Reading the interface between a nanobody and a DUF5405 protein

The target is a DUF5405 family protein from Enterobacterales, possibly just one domain of it. The binding site spans several strands, nearby loops and the face of a helix.

Target sequence: MRLDIDDRYAITRYKDDYVLNAITSGEHGEPRLAVLAIYQTRVELVSDLLNHATRRAGLADIPALIAETQRLAELCQRAFALPTL

Starting nanobody: QVQLVESGGGSVQAGGSLRLSCAASGTTSRYLAYGWFRQAPGKEREGVAALSDLGDDPYYADSVKGRFTVSLDNAKNTVYLQMNSLKPEDTALYYCAAKSLRVAPLEPFGGYDYWGQGTQVTVSA

Modelled complex:
């Protein structure tokens, strides 16, 4: 079971834990998942993802940082509202 | 505590192949990521390939994608790096490294806490 946050990150499960994955490209351009971290709770995952992803975006000003944070938070909220998680 | 010992380095001609091994010991912990790194003289150390003990797809640096393959034998606690189509620019000291997946940072090549001593790979033209 897989829930994509956006085109960069996907959430999977491993037993009772939550796995954060980077979406990468294989040798022929096919999408693949590389594990970044594993968490016991959804809150830990979302907290680290928001911090990491906004830092990687290279945002130059506070309005852009806030907008990207809000965008990602809404995507996470929708992803975890699905019954498959 | 994780201890890592690399082996399999050596000299080959361009176009050749080598297989590096990294024996991990001192732990029965799960949720580890393993990485191969390399450092050429006068250059910064760079990540080459990484995978976890969760059975994911490996992550590769663009410069080695399609030529190198990383794999993990959980039964032997050994990580391998198969290097094919070697080029002189692959010449470097290769390191095996490990980290817990329960800690930041969330980069495939960042935050590694455990390191081997390195094994030399030399590719002649």
């Amino acid at each position: 079971m897989r829930l994509d946050i956006d085109d960069r990150y996907a959430i999977t499960r491993y037993k009772d834990d939550y796995v954060l994955n980077a979406i990468t490209s294989g040798e022929h351009g096919e999408p693949r998942l590389a594990v970044l971290a594993i968490y016991q709770t959804r809150v830990e995952l979302v907290s680290d993802l928001l911090n990491h992803a906004t830092r990687r975006a290279g945002l130059a000003d506070i309005p852009a940082l806030i907008a990207e944070t809000q965008r990602l938070a809404e995507l996470c909220q929708r992803a975890f509202a699905l019954p498959t998680l | 505590q994780v201890q890592l010992v690399e082996s399999g380095g050596g000299s080959v001609q361009a176009g050749g192949s080598l297989r590096l091994s990294c024996a991990a010991s001192g732990t029965t912990s799960r949720y580890l990521a393993y990485g191969w790194f390399r450092q050429a003289p006068g250059k910064e150390r760079e990540g080459v390939a990484a995978l976890s003990d969760l059975g994911d797809d490996p992550y590769y640096a663009d410069s080695v994608k399609g030529r190198f393959t990383v794999s993990l034998d959980n039964a032997k606690n050994t990580v391998y790096l198969q290097m094919n189509s070697l080029k002189p620019e692959d010449t470097a000291l290769y390191y095996c490294a490990a980290k817990s997946l329960r800690v930041a940072p969330l980069e495939p090549f960042g935050g590694y806490d455990y390191w081997g001593q390195g094994t030399q790979v030399t590719v002649s033209a």

All structures and outcomes here come from computation, and none has been checked by experiment. Numbering is sequential along each chain, not an antibody scheme. Substitutions are always in the binder, and each design is compared with the template, the best design so far.

Q: Imagine the starting binder with only Arg102Phe, in CDR3. How would its affinity compare?

A: Predicted affinity is lower. Arg102 forms a salt bridge with target Asp17, which a neutral ring cannot replace, and the variant has no reliable pose.

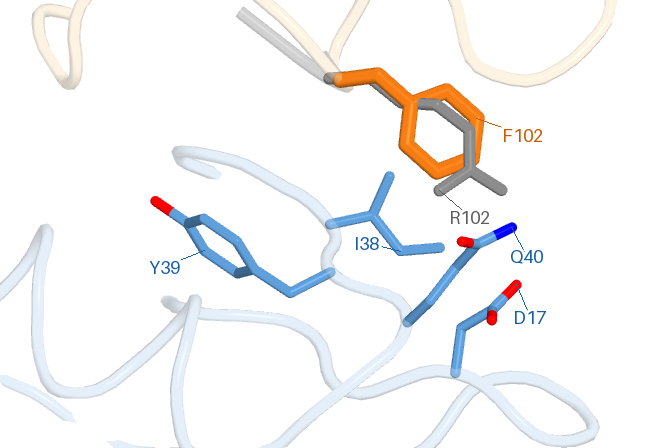
Arg102Phe near target Asp17 and Ile38, with the old side chain gray, the new one orange and target residues blue. Each close-up shows one of several predicted models, with close polar atoms joined by dashes; the description keeps to bonds found in a majority of the models.

Q: Is Asp56Phe, in CDR2, affinity-enhancing, affinity-reducing or neutral?

A: It is predicted to reduce affinity. Asp56 rests against target Val35 and hydrogen-bonds to its backbone. Phenylalanine's side chain cannot make that bond, which may be why no dependable pose emerges.

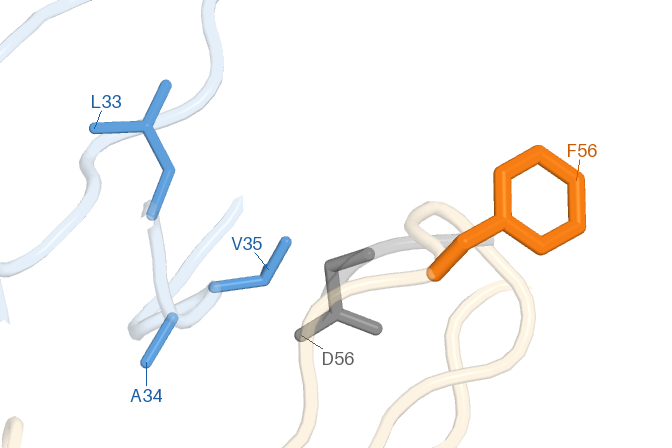
Asp56Phe beside target Leu33, Ala34 and Val35.

Q: What happens to binding with Asp57Thr/Tyr59Ile/Val103Arg?

A: It is predicted to rise, and this becomes the template. In CDR2, Thr57 keeps the packing on target Arg32 and the backbone pairing with Leu33, though a second hydrogen bond goes. Ile59 retains target Ala34 but loses Thr24. Position 103, in CDR3, has no steady contact either way. These contacts do not explain the gain, and no one substitution can claim it.

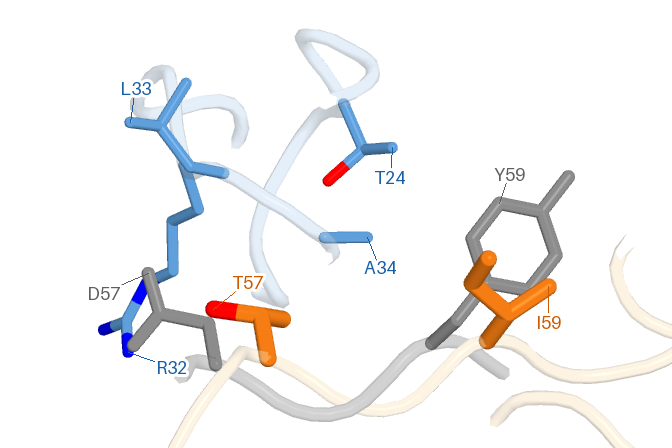
Asp57Thr/Tyr59Ile with target Thr24, Arg32, Leu33 and Ala34.

Q: Is Ser52Met, in CDR2, bad news for binding?

A: Yes, the predicted loss is large. Ser52 only grazes target Val35, and with methionine the pose becomes uncertain. There may be little room for a longer side chain.

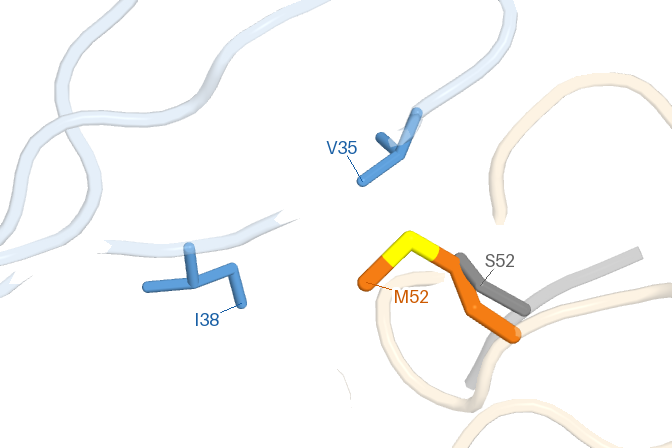
Ser52Met near target Val35 and Ile38.

Q: Suppose the template carries Tyr31Val/Arg102Tyr/Leu106Ile. How does affinity compare?

A: It is modelled as far lower, with no reliable pose. In the template, Tyr31 of CDR1 lies against target Tyr14 and Ile38, Arg102 pairs with Asp17, and Leu106 of CDR3 meets helix residues Asp48 and His52. Three contact points change together, so the blame cannot be divided.

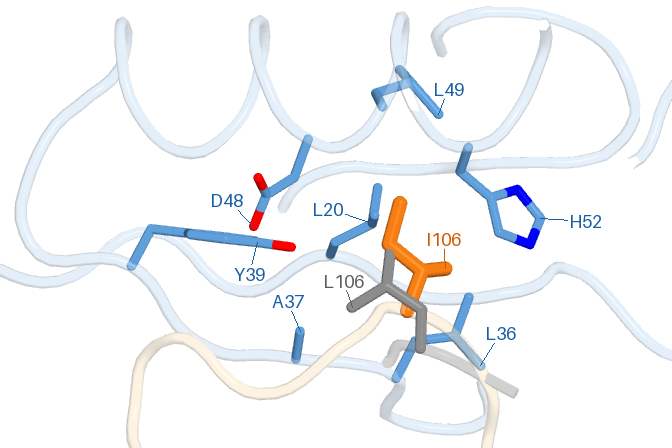
Leu106Ile near target Leu36, Asp48, Leu49 and His52.

Q: How would you categorise Ser52Tyr/Leu54His/Leu101Arg?

A: Strongly affinity-reducing, by prediction, and the binder cannot be placed with confidence. Leu54 of CDR2 covers target Tyr14 and Val35, while Leu101 of CDR3 covers Val35 and Ala37. Polar replacements plausibly suit this greasy patch poorly, though the bulk at 52 could also contribute.

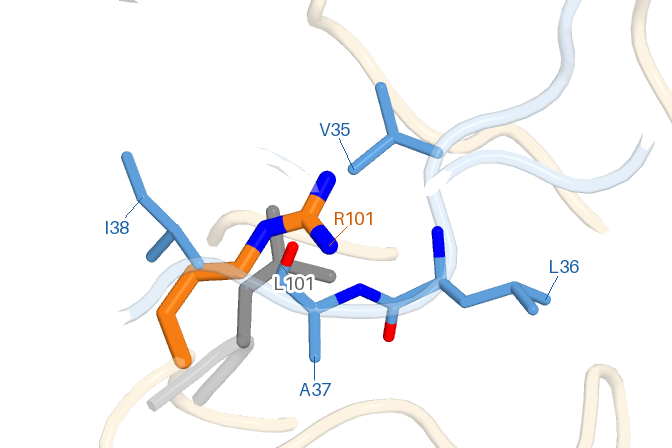
Leu101Arg, laid onto the earlier design's pose, with target Val35, Ala37 and Ile38.

Q: What does Leu54Ile do to binding?

A: Computed binding goes up, giving a new template. Isoleucine keeps target Tyr14 and Val35 and also reaches Ile38 in this model, so branching nearer the backbone may fit the patch better. Nearby, binder Asp56 lets go of Val35, while Thr57 adds packing on target Leu33 and Ala34 and trades its backbone pairing for another hydrogen bond to Leu33's backbone.

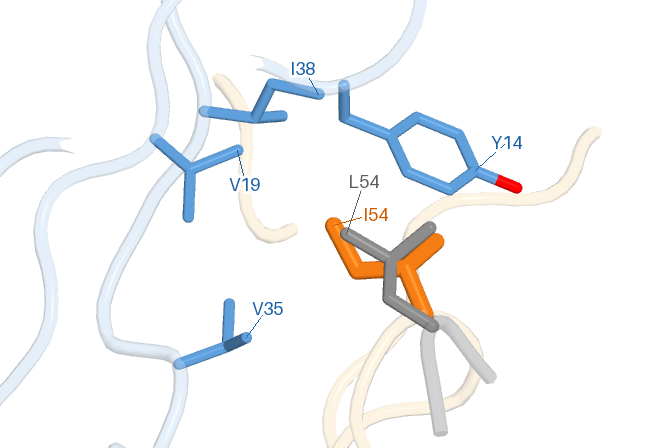
Leu54Ile among target Tyr14, Val19, Val35 and Ile38.

Q: Does Thr57Gln/Pro58Phe/Glu107Trp spell trouble for binding?

A: Yes, predicted binding falls sharply. Gln57 hydrogen-bonds to target Arg32 but gives up Ala34 and the bond to Leu33's backbone. Position 58 makes no lasting contact before or after. In CDR3, Trp107 touches target His52 and Arg56 but forfeits glutamate's salt bridge with Arg55. Either polar loss could matter.

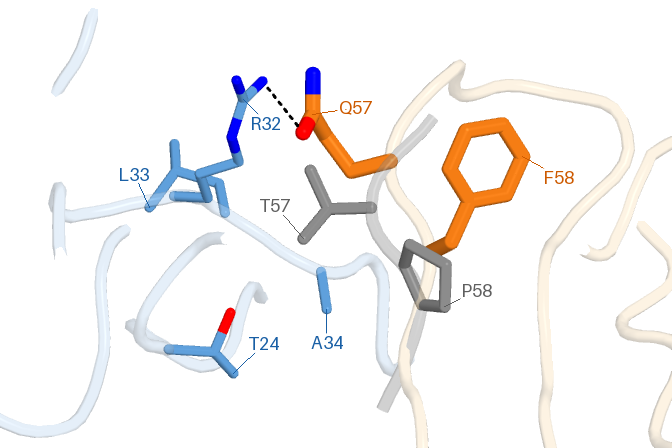
Thr57Gln/Pro58Phe near target Arg32, Leu33 and Ala34.

Q: Picture a binder differing from the template only by Tyr31Arg. How does its affinity compare?

A: Predicted affinity is higher, and the substitution is carried forward. Arginine preserves the packing on target Tyr14 and Ile38 and adds a salt bridge with Asp17, which seems to outweigh the like charge of nearby Lys15. Binder Leu101 also gains target Ile38, and Arg103 now pairs with Ile38's backbone and rests on Tyr39.

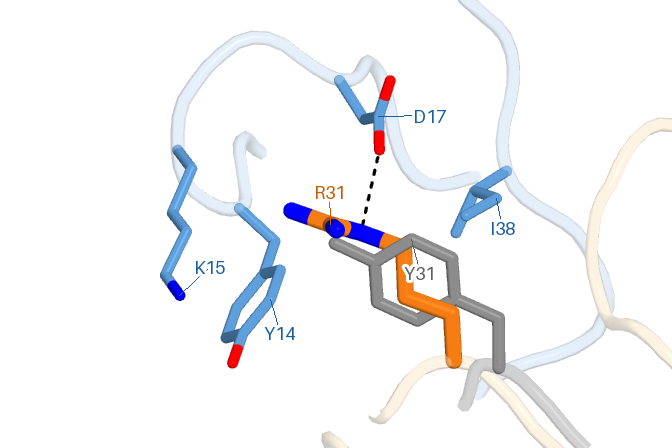
Tyr31Arg with target Tyr14, Lys15, Asp17 and Ile38.

Q: Is Leu101Phe enhancing, reducing or neutral for affinity?

A: It is computed to be strongly reducing, with no trustworthy pose. Leu101 fits against target Val35, Ala37 and Ile38 while its backbone bonds to Ile38's. A rigid ring, although hydrophobic, may be too bulky to let the backbones meet.

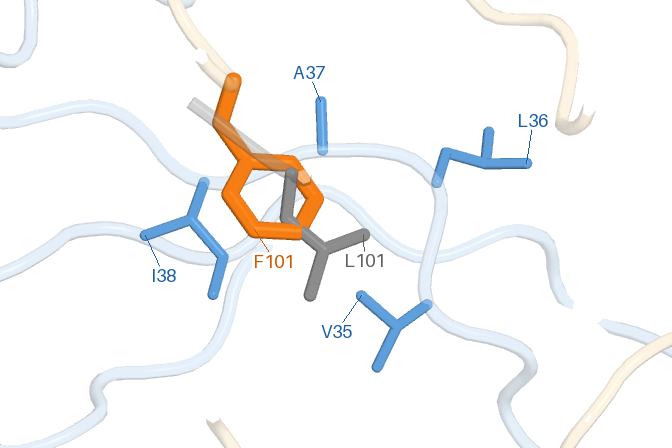
Leu101Phe against target Val35, Ala37 and Ile38.

Q: Where does binding go with Thr57Leu?

A: Far down, in the prediction. Leucine still touches target Arg32, Leu33 and Ala34, but the hydrogen bond to Leu33's backbone disappears, suggesting that packing alone is insufficient. Binder Arg31 also loses its salt bridge and Arg103 its hold on target Ile38 and Tyr39. New contacts, including a salt bridge from binder Asp56 to target Arg32, do not compensate.

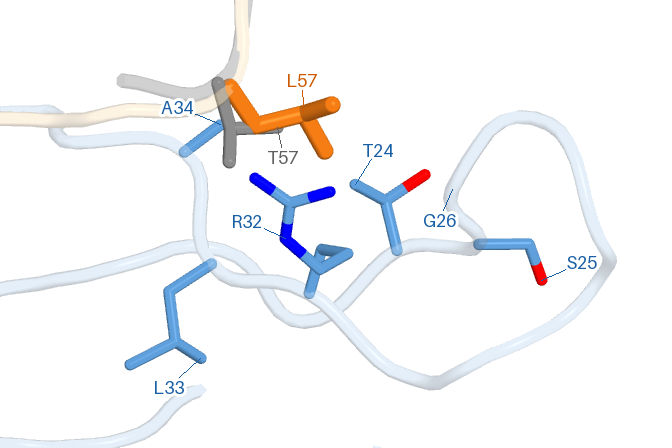
Thr57Leu near target Thr24, Arg32, Leu33 and Ala34.

Q: Is Glu107Trp on its own bad news?

A: Yes, a large drop in affinity is predicted. Tryptophan keeps target His52 and adds Leu20, Leu36, Asp48 and Leu49, but the salt bridge with Arg55 is gone. Binder Arg103 also loses target Ile38, Tyr39 and Glu44. The extra hydrophobic contact apparently costs more than it brings.

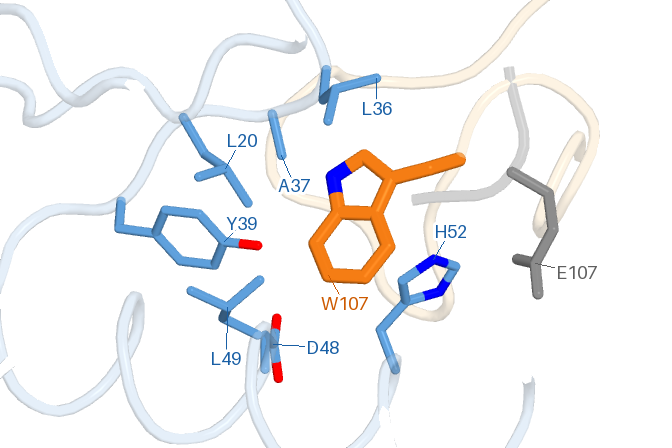
Glu107Trp among target Leu20, Leu36, Asp48, Leu49 and His52.

Q: Imagine the template with just Leu101Trp. How would affinity compare?

A: It is expected to be much lower. Leucine's fit on target Val35, Ala37 and Ile38 gives way to an uncertain pose. As with phenylalanine, the likely problem is size.

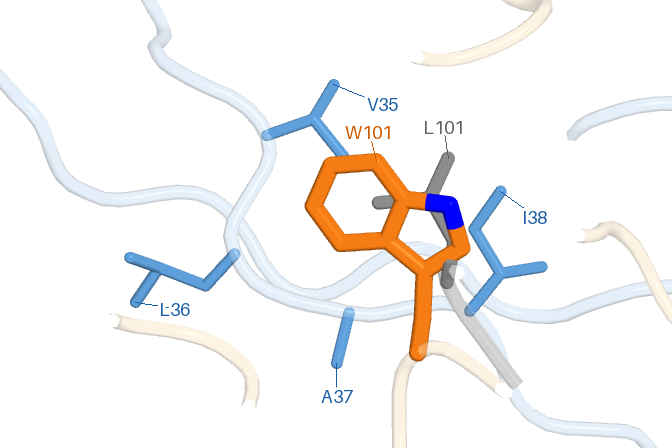
Leu101Trp against target Val35, Ala37 and Ile38.

Q: Which category fits Ile54Leu/Ile59Tyr/Arg103Val?

A: Strongly affinity-reducing in the model, with no settled pose. All three restore starting residues. Ile54 and Ile59 sit on the target's strands, and in this template Arg103 touches target Tyr39 and Glu44 and forms a salt bridge with Asp48. Valine cannot supply that charge, but its share of the loss is unknown.

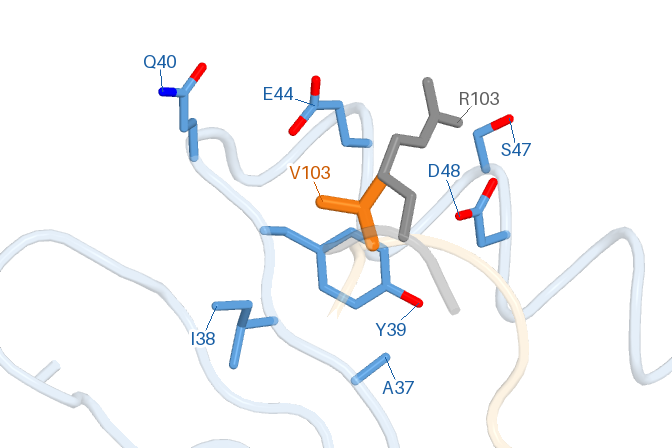
Arg103Val, laid onto the earlier design's pose, with target Tyr39, Glu44 and Asp48.

Q: What happens to binding in the Arg31Ser/Arg102Gln/Arg103Lys variant?

A: It is predicted to drop steeply. Ser31 only brushes target Tyr14 and Ile38, and Gln102 keeps Ile38, but neither forms a salt bridge with Asp17. Lys103 retains the backbone pairing and switches its salt bridge from target Asp48 to Glu44. Leaving Asp17 without either partner is a plausible cause, though not isolated.

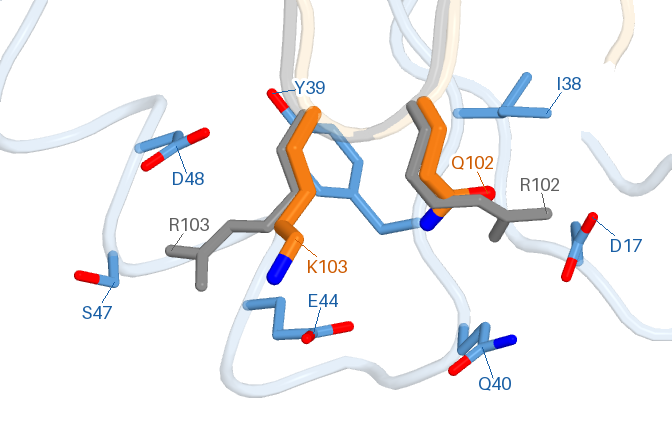
Arg102Gln/Arg103Lys with target Asp17, Ile38, Glu44 and Asp48.

Q: Would Ser52Tyr alone be bad news for binding?

A: Yes, modelled binding is far weaker. Tyrosine touches only target Val35, as serine does. Binder Arg102 and Leu106 each gain a contact, but Arg31 loses its salt bridge with target Asp17, hinting that the bulk shifts the binder.

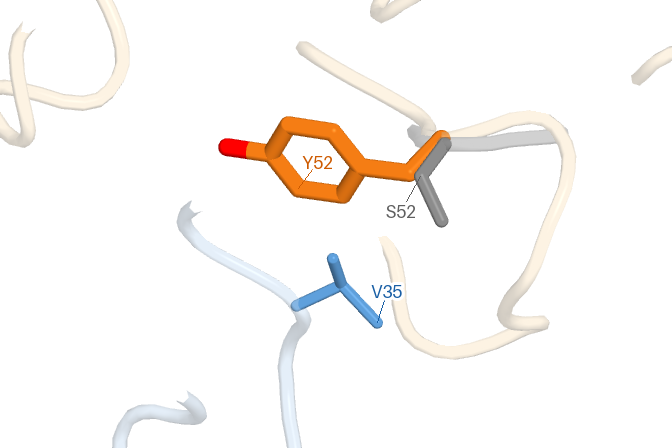
Ser52Tyr beside target Val35.

Q: Suppose the template takes Arg31Glu/Arg102Leu/Leu106Lys. How does affinity compare?

A: Predicted affinity is far lower, and no convincing pose remains. Both partners of target Asp17 vanish, one replaced by a like charge. Lysine also brings charge to where Leu106 meets target Leu20, Leu49 and His52. Any of these could hurt.

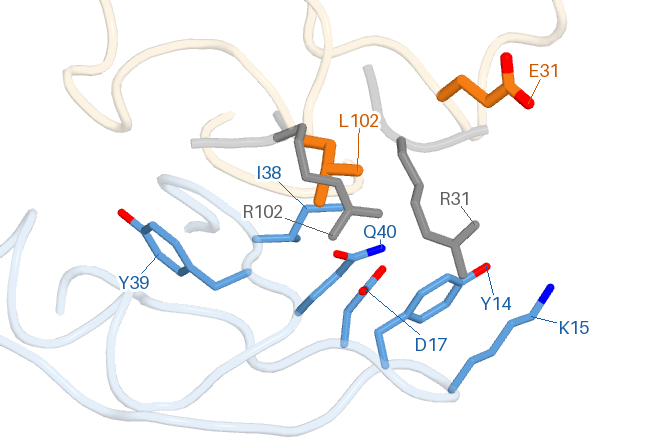
Arg31Glu/Arg102Leu, laid onto the earlier design's pose, near target Tyr14, Lys15 and Asp17.

Q: How would you classify Arg30Ser, in CDR1?

A: It is predicted to be strongly affinity-reducing. Neither residue steadily touches the target, so direct contacts offer no explanation. Binder Arg31 loses target Asp17, and Arg103 loses Ile38 and Tyr39, suggesting an indirect effect on how the loops sit.

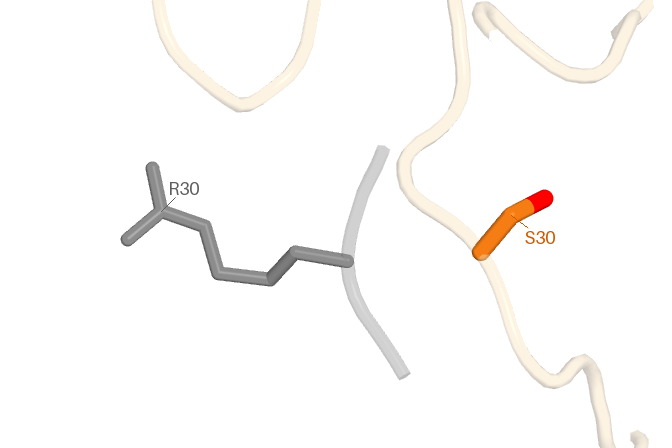
Arg30Ser, with the old binder laid onto the new pose and no target residue close enough to draw.

Q: What becomes of binding with Ser52Lys/Leu106Ile/Glu107Trp?

A: Computed binding falls a long way, and the pose is unresolved. The design enlarges position 52 beside target Val35, reshapes the side chain on Leu20 and Leu49, and removes the partner of Arg55. Glu107Trp is costly even alone, while the other two are not isolated.

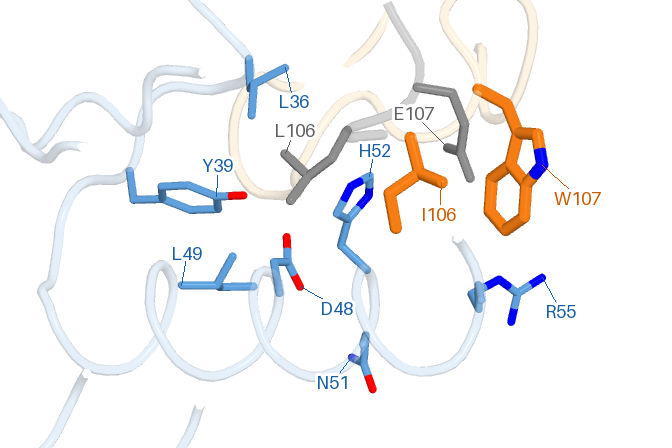
Leu106Ile/Glu107Trp near target Leu49, His52 and Arg55.

The best design overall carries Tyr31Arg/Leu54Ile/Asp57Thr/Tyr59Ile/Val103Arg. It is predicted to bind far better than the start, with a confidently modelled interface.

Final sequence: QVQLVESGGGSVQAGGSLRLSCAASGTTSRRLAYGWFRQAPGKEREGVAALSDIGDTPIYADSVKGRFTVSLDNAKNTVYLQMNSLKPEDTALYYCAAKSLRRAPLEPFGGYDYWGQGTQVTVSA

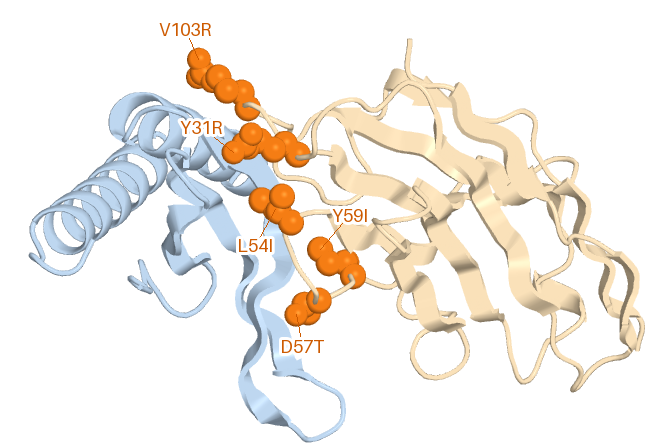
The final complex, with the target pale blue, the binder pale orange and side chains that differ from the start as orange spheres.

Against this target, the predictions favor compact side chains over the hydrophobic strands: isoleucine at 54 on target Tyr14 and Val35, leucine at 101 on Val35, Ala37 and Ile38, and a small serine at 52. At 57 they favor threonine, hydrogen-bonded to target Leu33's backbone. Around these they favor complementary charges, with arginines at 31 and 102 for target Asp17 and glutamate at 107 for Arg55. Arg103 by the helix acids, Ile59 on target Ala34 and Leu106 on Leu20 and Leu49 also belong to the best design, but are never varied alone. The predictions disfavor bulk at 52 and 101, trading salt bridges or hydrogen bonds for hydrophobic surface, and replacing Arg30 with serine, despite its lack of steady contact.